# Fitting an antibody to acyl carrier protein, swap by swap

A histidine sits on one of this target's helices, offering a binder both a flat ring to lean on and nitrogens for hydrogen bonds. The target is acyl carrier protein from Desulfosporosinus, and the binder is an antibody Fv. All structures and binding outcomes here come from computation, not experiment.

Target: MFNQVVAIITKYQDANLEKIHKDSHLIHDLSLNSLEIVEMVCDLEESFGIEIPDAHISQFKTIGDILEYLDQRTHQQVLS

Starting antibody: VH: QVQLQQSGPELVRPGASVKMSCKASGYTFTSKFMHWVKQRPGQALEWIGMIDPDDGETTLNQKFRGKATLNVDKSSNTAYMQLSSLTSEDSAVYYCARFTFPLAYWGQGTTLTVSS VL: DIQMTQSPASLSASVGETVTITCRASENIRKDLTWYQQKQGKSPQLLVYNANNLAEGVPSRFSGSGSGTQFSLKINSLQPEDFGGYFCQHPYSLPLTFGGGTKLEVK

This is the structural model for those sequences.
């Protein structure tokens, strides 16, 4: 999962892979602007086949926030 | 271990204002939003709003606009909520909370009693 | 705003019984539904997230189910420590909203 997220982020950031870890701040560390974050979220939704509700998007601050959300949505238990 | 330590109980008169605090420890304070929740007996809990500790930007439930003001002090890892123009309807337990999907961490609550 | 309607408001049961609490959302919230337990005078404790995932340390006698607008919390073989308050909450959209709660009392 981390590698899939990193692959998407590198579309929007020059190849400074040393800055990309779970504690990396989307704005302060990765220098993403609001348009790039929206586009990145759209790519995440497409790549993982999910919809990310606005309340969750508005609270994303770090890579770790995104990873936790995606982990919970893509590893959901199958219900009867 | 995440801990949210809230200030002690408050007894105030109608029309006054009160400011309560929530001190965070066990994580990087500026990395997560801080939420505030009101609990009155016999009623559903109400989300008051949230604050980004990094820049102080707030999002309030429209029901609490003009009632609640949220602030942070980054140097002390403390979030604050001020309630103004108090009435008996403001008597409640108020929680600070860190709602980091899927997890939730709650303070112990601050009891506010508004009495004439 | 999404309204959460929880039932029953109160429930009496004996140790060893099985109980079910329901929560309905006024709009489709997918599986974005959280259950909390709250003992008298205590802060809420997370039980279930994402409708059916048990939080760390929660006994397997608890189970959550549902999606869309209809959700349930089931407690099998009630233990003495299970009596108290329960409520649902959604983190799907702002404002976050909560169910009205269920008080589970010993019969």
């Amino acid at each position: 999962m981390f590698n899939q997220v990193v692959a998407i982020i590198t579309k929007y950031q020059d190849a400074n892979l040393e800055k990309i870890h779970k504690d990396s701040h989307l704005i302060h560390d990765l220098s993403l602007n609001s348009l790039e974050i929206v586009e990145m979220v759209c790519d995440l939704e497409e790549s993982f086949g999910i919809e990310i509700p606005d309340a969750h998007i508005s609270q994303f601050k770090t890579i770790g926030d995104i990873l936790e959300y995606l982990d919970q949505r893509t590893h959901q238990q199958v219900l009867s | 271990q995440v801990q949210l330590q809230q200030s002690g109980p408050e007894l105030v008169r109608p029309g006054a204002s009160v400011k309560m605090s929530c001190k965070a420890s066990g994580y990087t304070f500026t990395s997560k939003f801080m939420h505030w929740v009101k609990q009155r007996p016999g009623q559903a809990l109400e989300w008051i709003g949230m604050i980004d500790p990094d820049d102080g930007e707030t999002t309030l439930n429209q029901k609490f606009r003009g009632k609640a003001t949220l602030n942070v002090d980054k140097s002390s890892n403390t979030a604050y909520m001020q309630l103004s123009s108090l009435t008996s309807e403001d008597s409640a337990v108020y929680y600070c909370a860190r709602f980091t999907f899927p997890l939730a961490y709650w303070g112990q609550g601050t009891t506010l009693t508004v009495s004439s | 705003d999404i309204q959460m309607t929880q039932s029953p408001a109160s429930l009496s049961a004996s140790v060893g019984e099985t109980v079910t609490i329901t929560c309905r959302a006024s709009e489709n919230i997918r599986k974005d539904l959280t259950w909390y337990q709250q003992k008298q005078g205590k802060s809420p404790q997370l039980l279930v997230y994402n409708a059916n995932n048990l939080a760390e340390g929660v006994p397997s006698r608890f189970s959550g189910s549902g999606s869309g607008t209809q959700f349930s919390l089931k407690i099998n073989s009630l233990q003495p420590e299970d009596f108290g308050g329960y409520f649902c909450q959604h983190p799907y959209s702002l404002p976050l909203t909560f169910g009205g709660g269920t008080k589970l009392e010993v019969k």

Numbering runs sequentially along each chain. Antibody residues are marked VH or VL, and unmarked residues belong to the target. The histidine is H56, and its site also includes Q59, K61, D65 and Q72. Each mutant is built on the running best, initially the starting antibody, and compared with it.

## 1. VH L103R, VL K31I and VL L94W

VL L94, in CDR-L3, rests against A55, while the other two positions make no lasting contact. The mutant is a poorer predicted binder. Its placement on the target is uncertain, so the contacts offer no explanation.

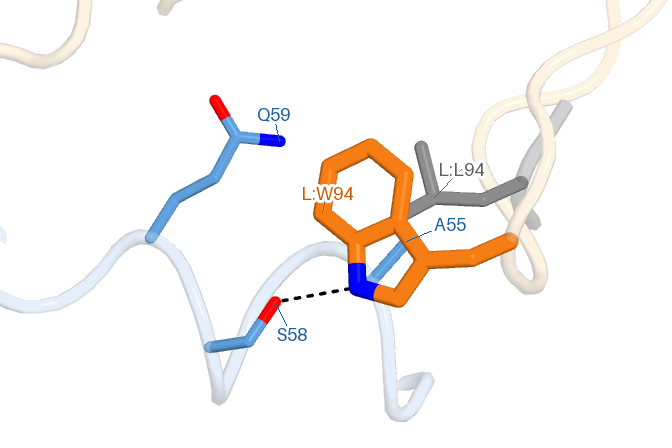
VL L94W beside A55, S58 and Q59, with the old side chain gray, the new one orange and target residues blue. Here and below, any dashes link polar atoms that lie close in one sampled model; the text follows the consensus of the predictions, so the two can differ.

## 2. VH D52T and VL S93D

VH D52, in CDR-H2, forms a salt bridge with K61, and VL S93 grazes A55. Together the swaps give a much poorer predicted binder, with no reliable pose. Threonine cannot supply the negative charge that pairs with K61, which may be the cost.

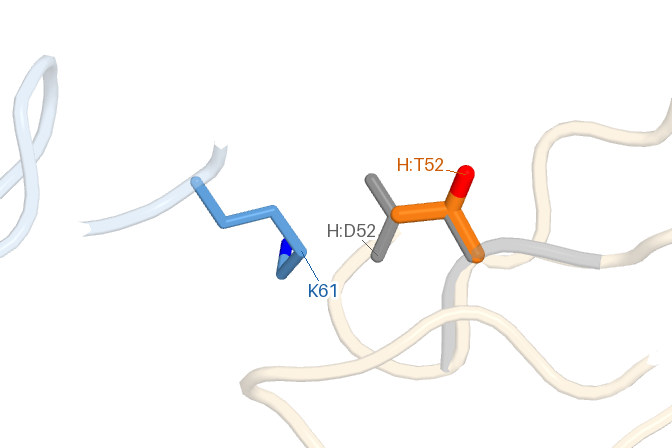
VH D52T near K61, overlaid on the earlier pose.

## 3. VH F33D, VH M50F and VL D32V

VH F33 lies against Q59 and K61, VH M50 touches Q59, and VL D32 hydrogen-bonds to H56. This is a far poorer predicted binder that the model cannot place with confidence. Disturbing both sides of the site at once may remove too much support.

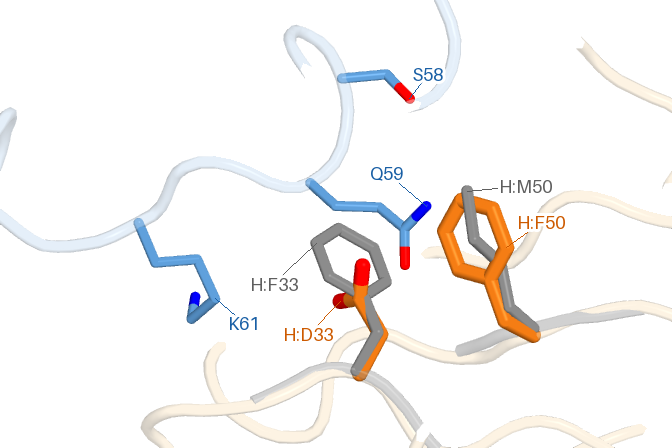
VH F33D and VH M50F near S58, Q59 and K61, overlaid on the earlier pose.

## 4. VH F33A, VL N52M and VL S93L

The VH F33 ring in CDR-H1 covers Q59 and K61. VL S93 only brushes A55, and VL N52 has no regular partner. The result is a much poorer predicted binder with an unsettled pose. Alanine probably leaves a gap where the ring was, though the other swaps could contribute.

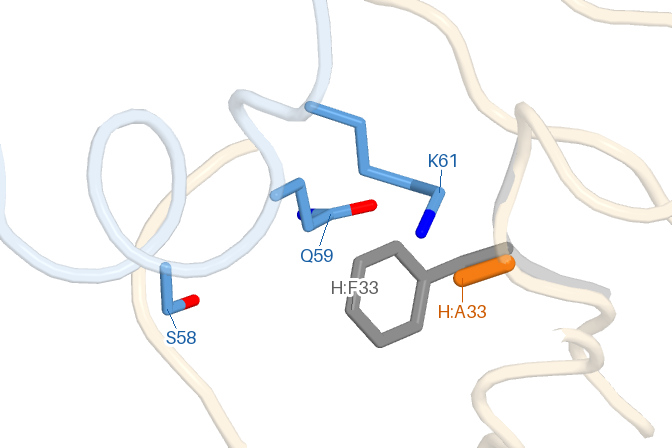
VH F33A near S58, Q59 and K61, overlaid on the earlier pose.

## 5. VH F101S, VL K31E and VL D32Q

VH F101, in CDR-H3, nestles against H56, Y69 and Q72. VL D32 also holds H56, while VL K31 holds nothing steadily. The swaps make a far poorer predicted binder, and no dependable complex emerges. Serine is plausibly too small to replace the ring.

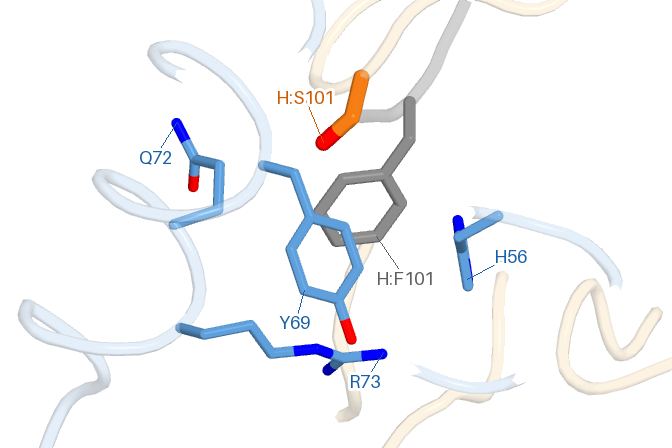
VH F101S near H56, Y69, Q72 and R73, overlaid on the earlier pose.

## 6. VH S31L, VH F33M and VH P102F

VH S31 skims K61 and D65, VH F33 meets Q59 and K61, and VH P102 leans on Q72. This mutant is a poorer predicted binder, and its docking is unclear. Giving up a rigid ring and a loop-stiffening proline may loosen the fit.

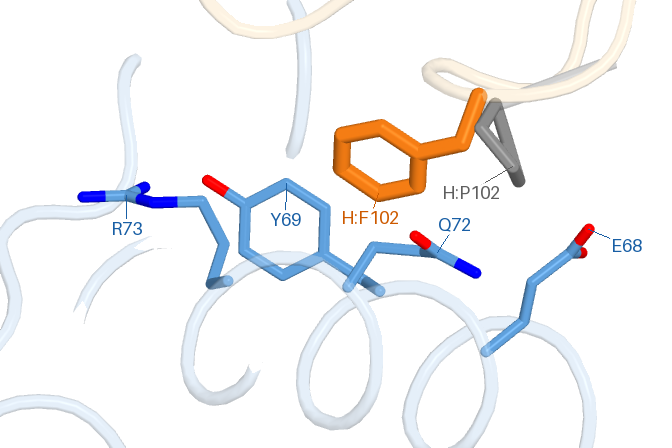
VH P102F beside E68, Y69, Q72 and R73.

## 7. VH F101W, VL R30Y and VL N50E

VH F101 sits against H56, Y69 and Q72, VL R30 pairs with E51, and VL N50 grazes Q72, R73 and Q76. A much poorer predicted binder results, without a trustworthy pose. Tyrosine cannot keep the E51 salt bridge, and tryptophan may be too bulky.

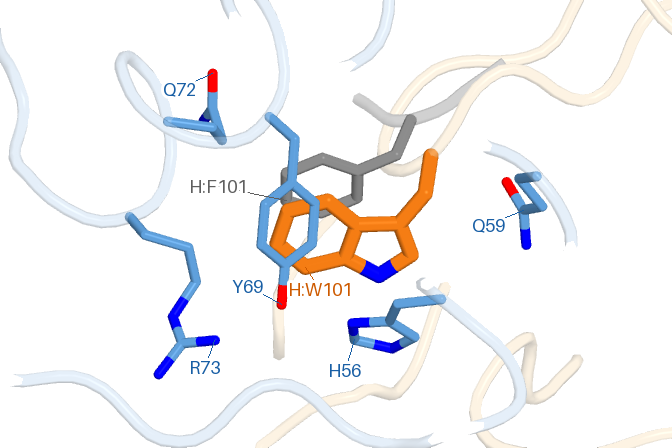
VH F101W among H56, Q59, Y69, Q72 and R73.

## 8. VH K32I, VL K31N and VL N52K

Only VH K32 has a steady partner, forming a salt bridge with D65. The mutant is a far poorer predicted binder of uncertain orientation. The likeliest cause is that isoleucine leaves this acid without its opposite charge.

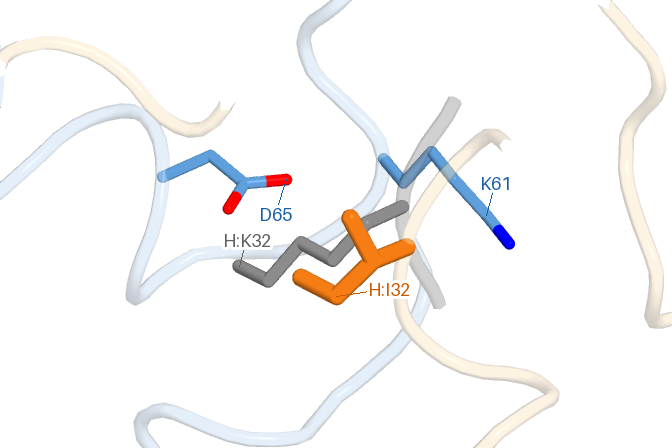
VH K32I beside K61 and D65.

## 9. VH F101M and VL Y49P

VH F101 contacts H56, Y69 and Q72, and the framework residue VL Y49 hydrogen-bonds to Q72. The pair yields a poorer predicted binder with no clear pose. Both swaps remove aromatic surface, and proline may also distort the framework strand.

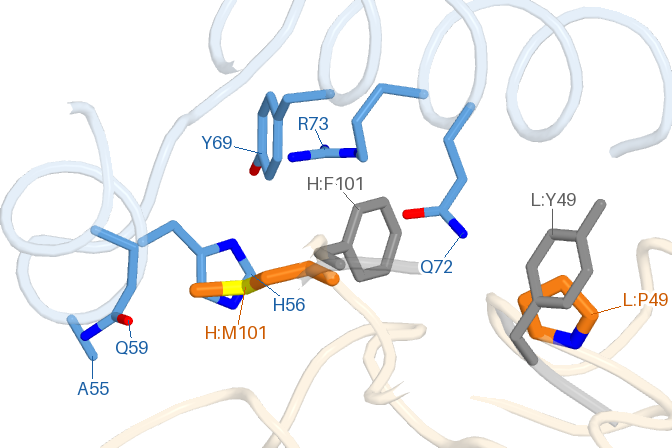
VH F101M and VL Y49P with A55, H56, Q59, Y69, Q72 and R73.

## 10. VH F99S and VL N50A

Both contacts are faint: VH F99 with Q59, and VL N50 with Q72, R73 and Q76. The mutant is a poorer predicted binder, and its position is unresolved. Such light contacts don't explain the loss.

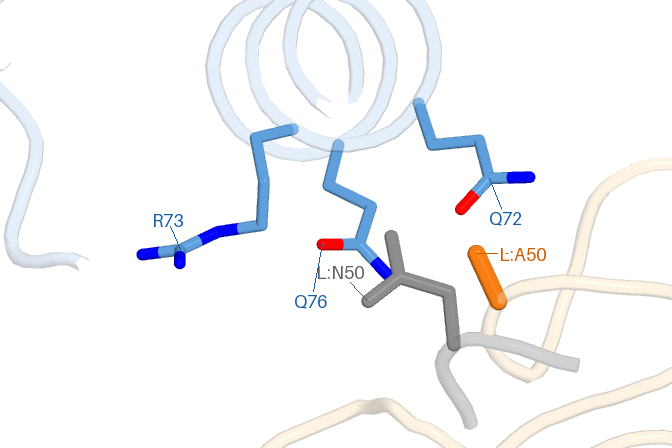
VL N50A beside Q72, R73 and Q76.

## 11. VH T100D, VL P91D and VL L94W

VH T100 brushes E68. In CDR-L3, VL P91 touches H56 and bonds to it through the backbone, while VL L94 rests on A55. This combination is a better predicted binder and becomes the running best.

VL D91 keeps the backbone bond and adds a side-chain hydrogen bond to H56. VL W94 spans A55 and Q59 and hydrogen-bonds to S58. Elsewhere, VH K32 gains a salt bridge with E68 and VH F99 settles against H56 and Q59, while VH M50 lets go of Q59, and VH F101 and VH P102 leave Q72.

The new bonds may outweigh the repulsion between VH D100 and E68. VL L94W also appeared in mutant 1, so its companions evidently matter.

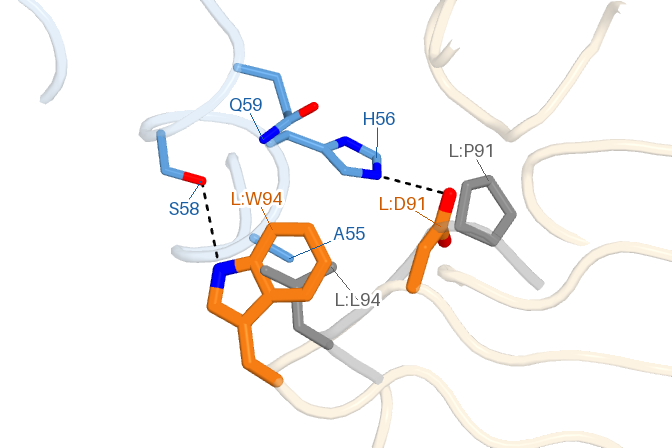
VL P91D and VL L94W with A55, H56, S58 and Q59.

## 12. VH F99L, VH F101Y and VH L103R

VH F99 now lies against H56 and Q59. VH F101 touches those residues plus F60 and Y69, and its backbone bonds to R73. VH L103 has no steady partner. The mutant is a much poorer predicted binder that finds no convincing pose. Losing the VH F99 ring may undermine the packing around H56.

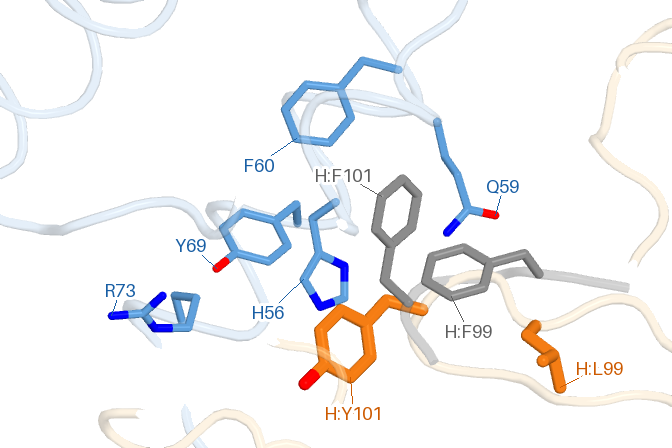
VH F101Y and VH F99L with H56, Q59, F60, Y69 and R73.

## 13. VH F99P, VL D91Y and VL W94L

VH F99 covers H56 and Q59, VL D91 bonds to H56, and VL W94 bonds to S58. Replacing them gives a far poorer predicted binder, with its placement in doubt. The swaps probably dismantle much of what mutant 11 gained.

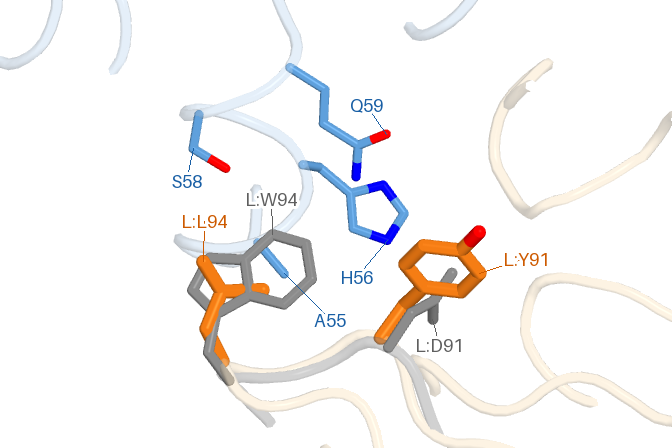
VL D91Y and VL W94L with A55, H56, S58 and Q59.

## 14. VH D54Y and VH F101W

In the running best, VH D54 forms a salt bridge with K61, and VH F101 reaches H56, Q59, F60, Y69 and R73. This one is a poorer predicted binder.

VH Y54 rests on H28 instead of pairing with K61. VH W101 retains only H56 and Q59. The VH T30 backbone gains a bond to K61, but VL N53 loses one to the Q72 backbone. As suspected in mutant 7, tryptophan may fit this spot badly.

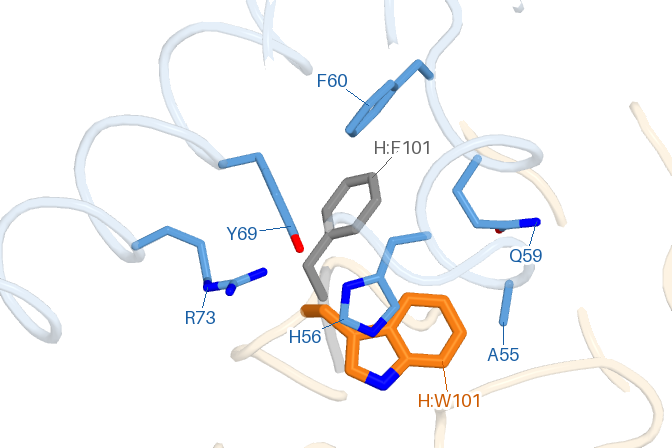
VH F101W with A55, H56, Q59, F60, Y69 and R73.

## 15. VH F101Y, VH L103R and VL D32F

VH F101 sits among H56, Q59, F60, Y69 and R73, VH L103 lacks a partner, and VL D32, in CDR-L1, now touches only P53. The trio makes a better predicted binder and is carried forward.

VH Y101 lies against H56, Y69 and R73 and hydrogen-bonds to Q76. VH R103 forms a salt bridge with E68, and VL F32 spreads across E51, P53, H56 and R73. VH T30 bonds to K61, VH P102 returns to Q72 and VL Y49 meets Q76, although VH D54 loses its salt bridge and VH F99 its packing.

Both VH swaps were in mutant 12, so the difference lies in keeping VH F99, adding VL F32, or both. Aromatic cover around H56 is a plausible reason.

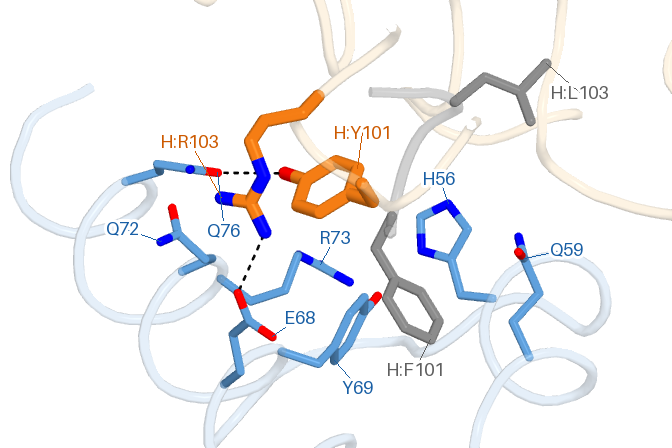
VH F101Y and VH L103R with H56, Q59, E68, Y69, Q72, R73 and Q76.

## 16. VL K31I and VL S93D

VL K31 makes no lasting contact, and VL S93 grazes A55. The mutant is a better predicted binder and takes over as the running best.

VL I31 has no steady partner either, and VL D93 sits near the like-charged D54. VH Y101 gains contact with Q72, but VH R103 loses E68, which again lies close to VH D100. These contacts don't explain the gain.

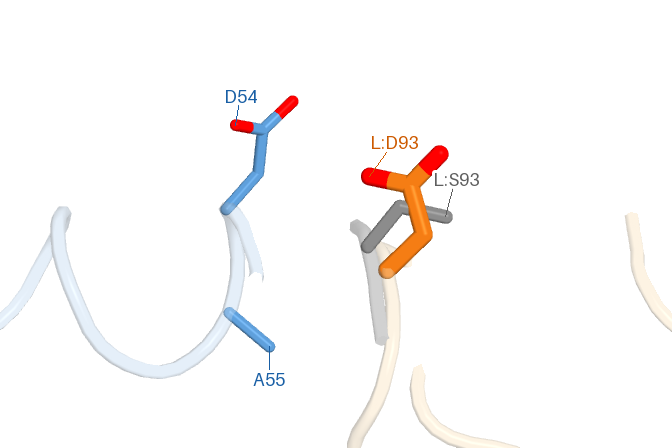
VL S93D beside D54 and A55.

## What this target wants

Mutant 16 is the overall best, a far better predicted binder than the start, with moderate confidence in its modelled interface. It carries VH T100D, F101Y and L103R, plus VL K31I, D32F, P91D, S93D and L94W.

Final antibody: VH: QVQLQQSGPELVRPGASVKMSCKASGYTFTSKFMHWVKQRPGQALEWIGMIDPDDGETTLNQKFRGKATLNVDKSSNTAYMQLSSLTSEDSAVYYCARFDYPRAYWGQGTTLTVSS VL: DIQMTQSPASLSASVGETVTITCRASENIRIFLTWYQQKQGKSPQLLVYNANNLAEGVPSRFSGSGSGTQFSLKINSLQPEDFGGYFCQHDYDWPLTFGGGTKLEVK

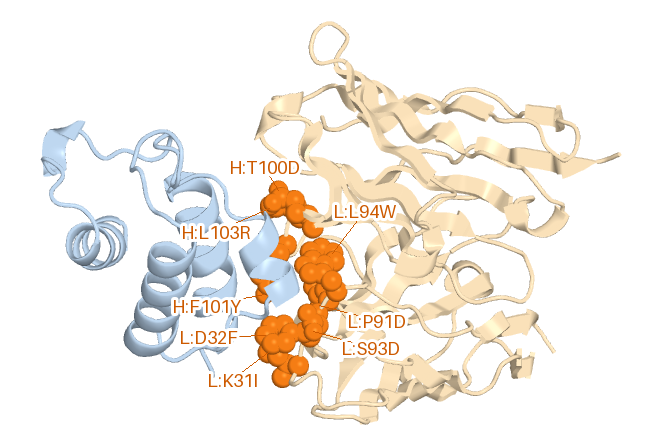
The final complex, with the target pale blue, the antibody pale orange and changed side chains as orange spheres.

No swap was tested alone, so these lessons are inferences. Around H56, the predictions favor aromatic rings at VH Y101 and VL F32, with a hydrogen-bonding acid at VL D91. Along A55, S58, Q59 and K61, they favor VL W94, VH F33 and VH F99, with VH H35 bonding to Q59. At the rim they favor opposite charges: VH K32 for D65 and E68, VH D52 for K61, and VL R30 for E51.

The predictions argue against breaking those charge pairs, replacing VH F33 or VH F99, or putting serine, methionine or tryptophan at VH position 101. The acids at VH D100 and VL D93 sit near like charges, so they are best read as tolerated rather than as features to copy.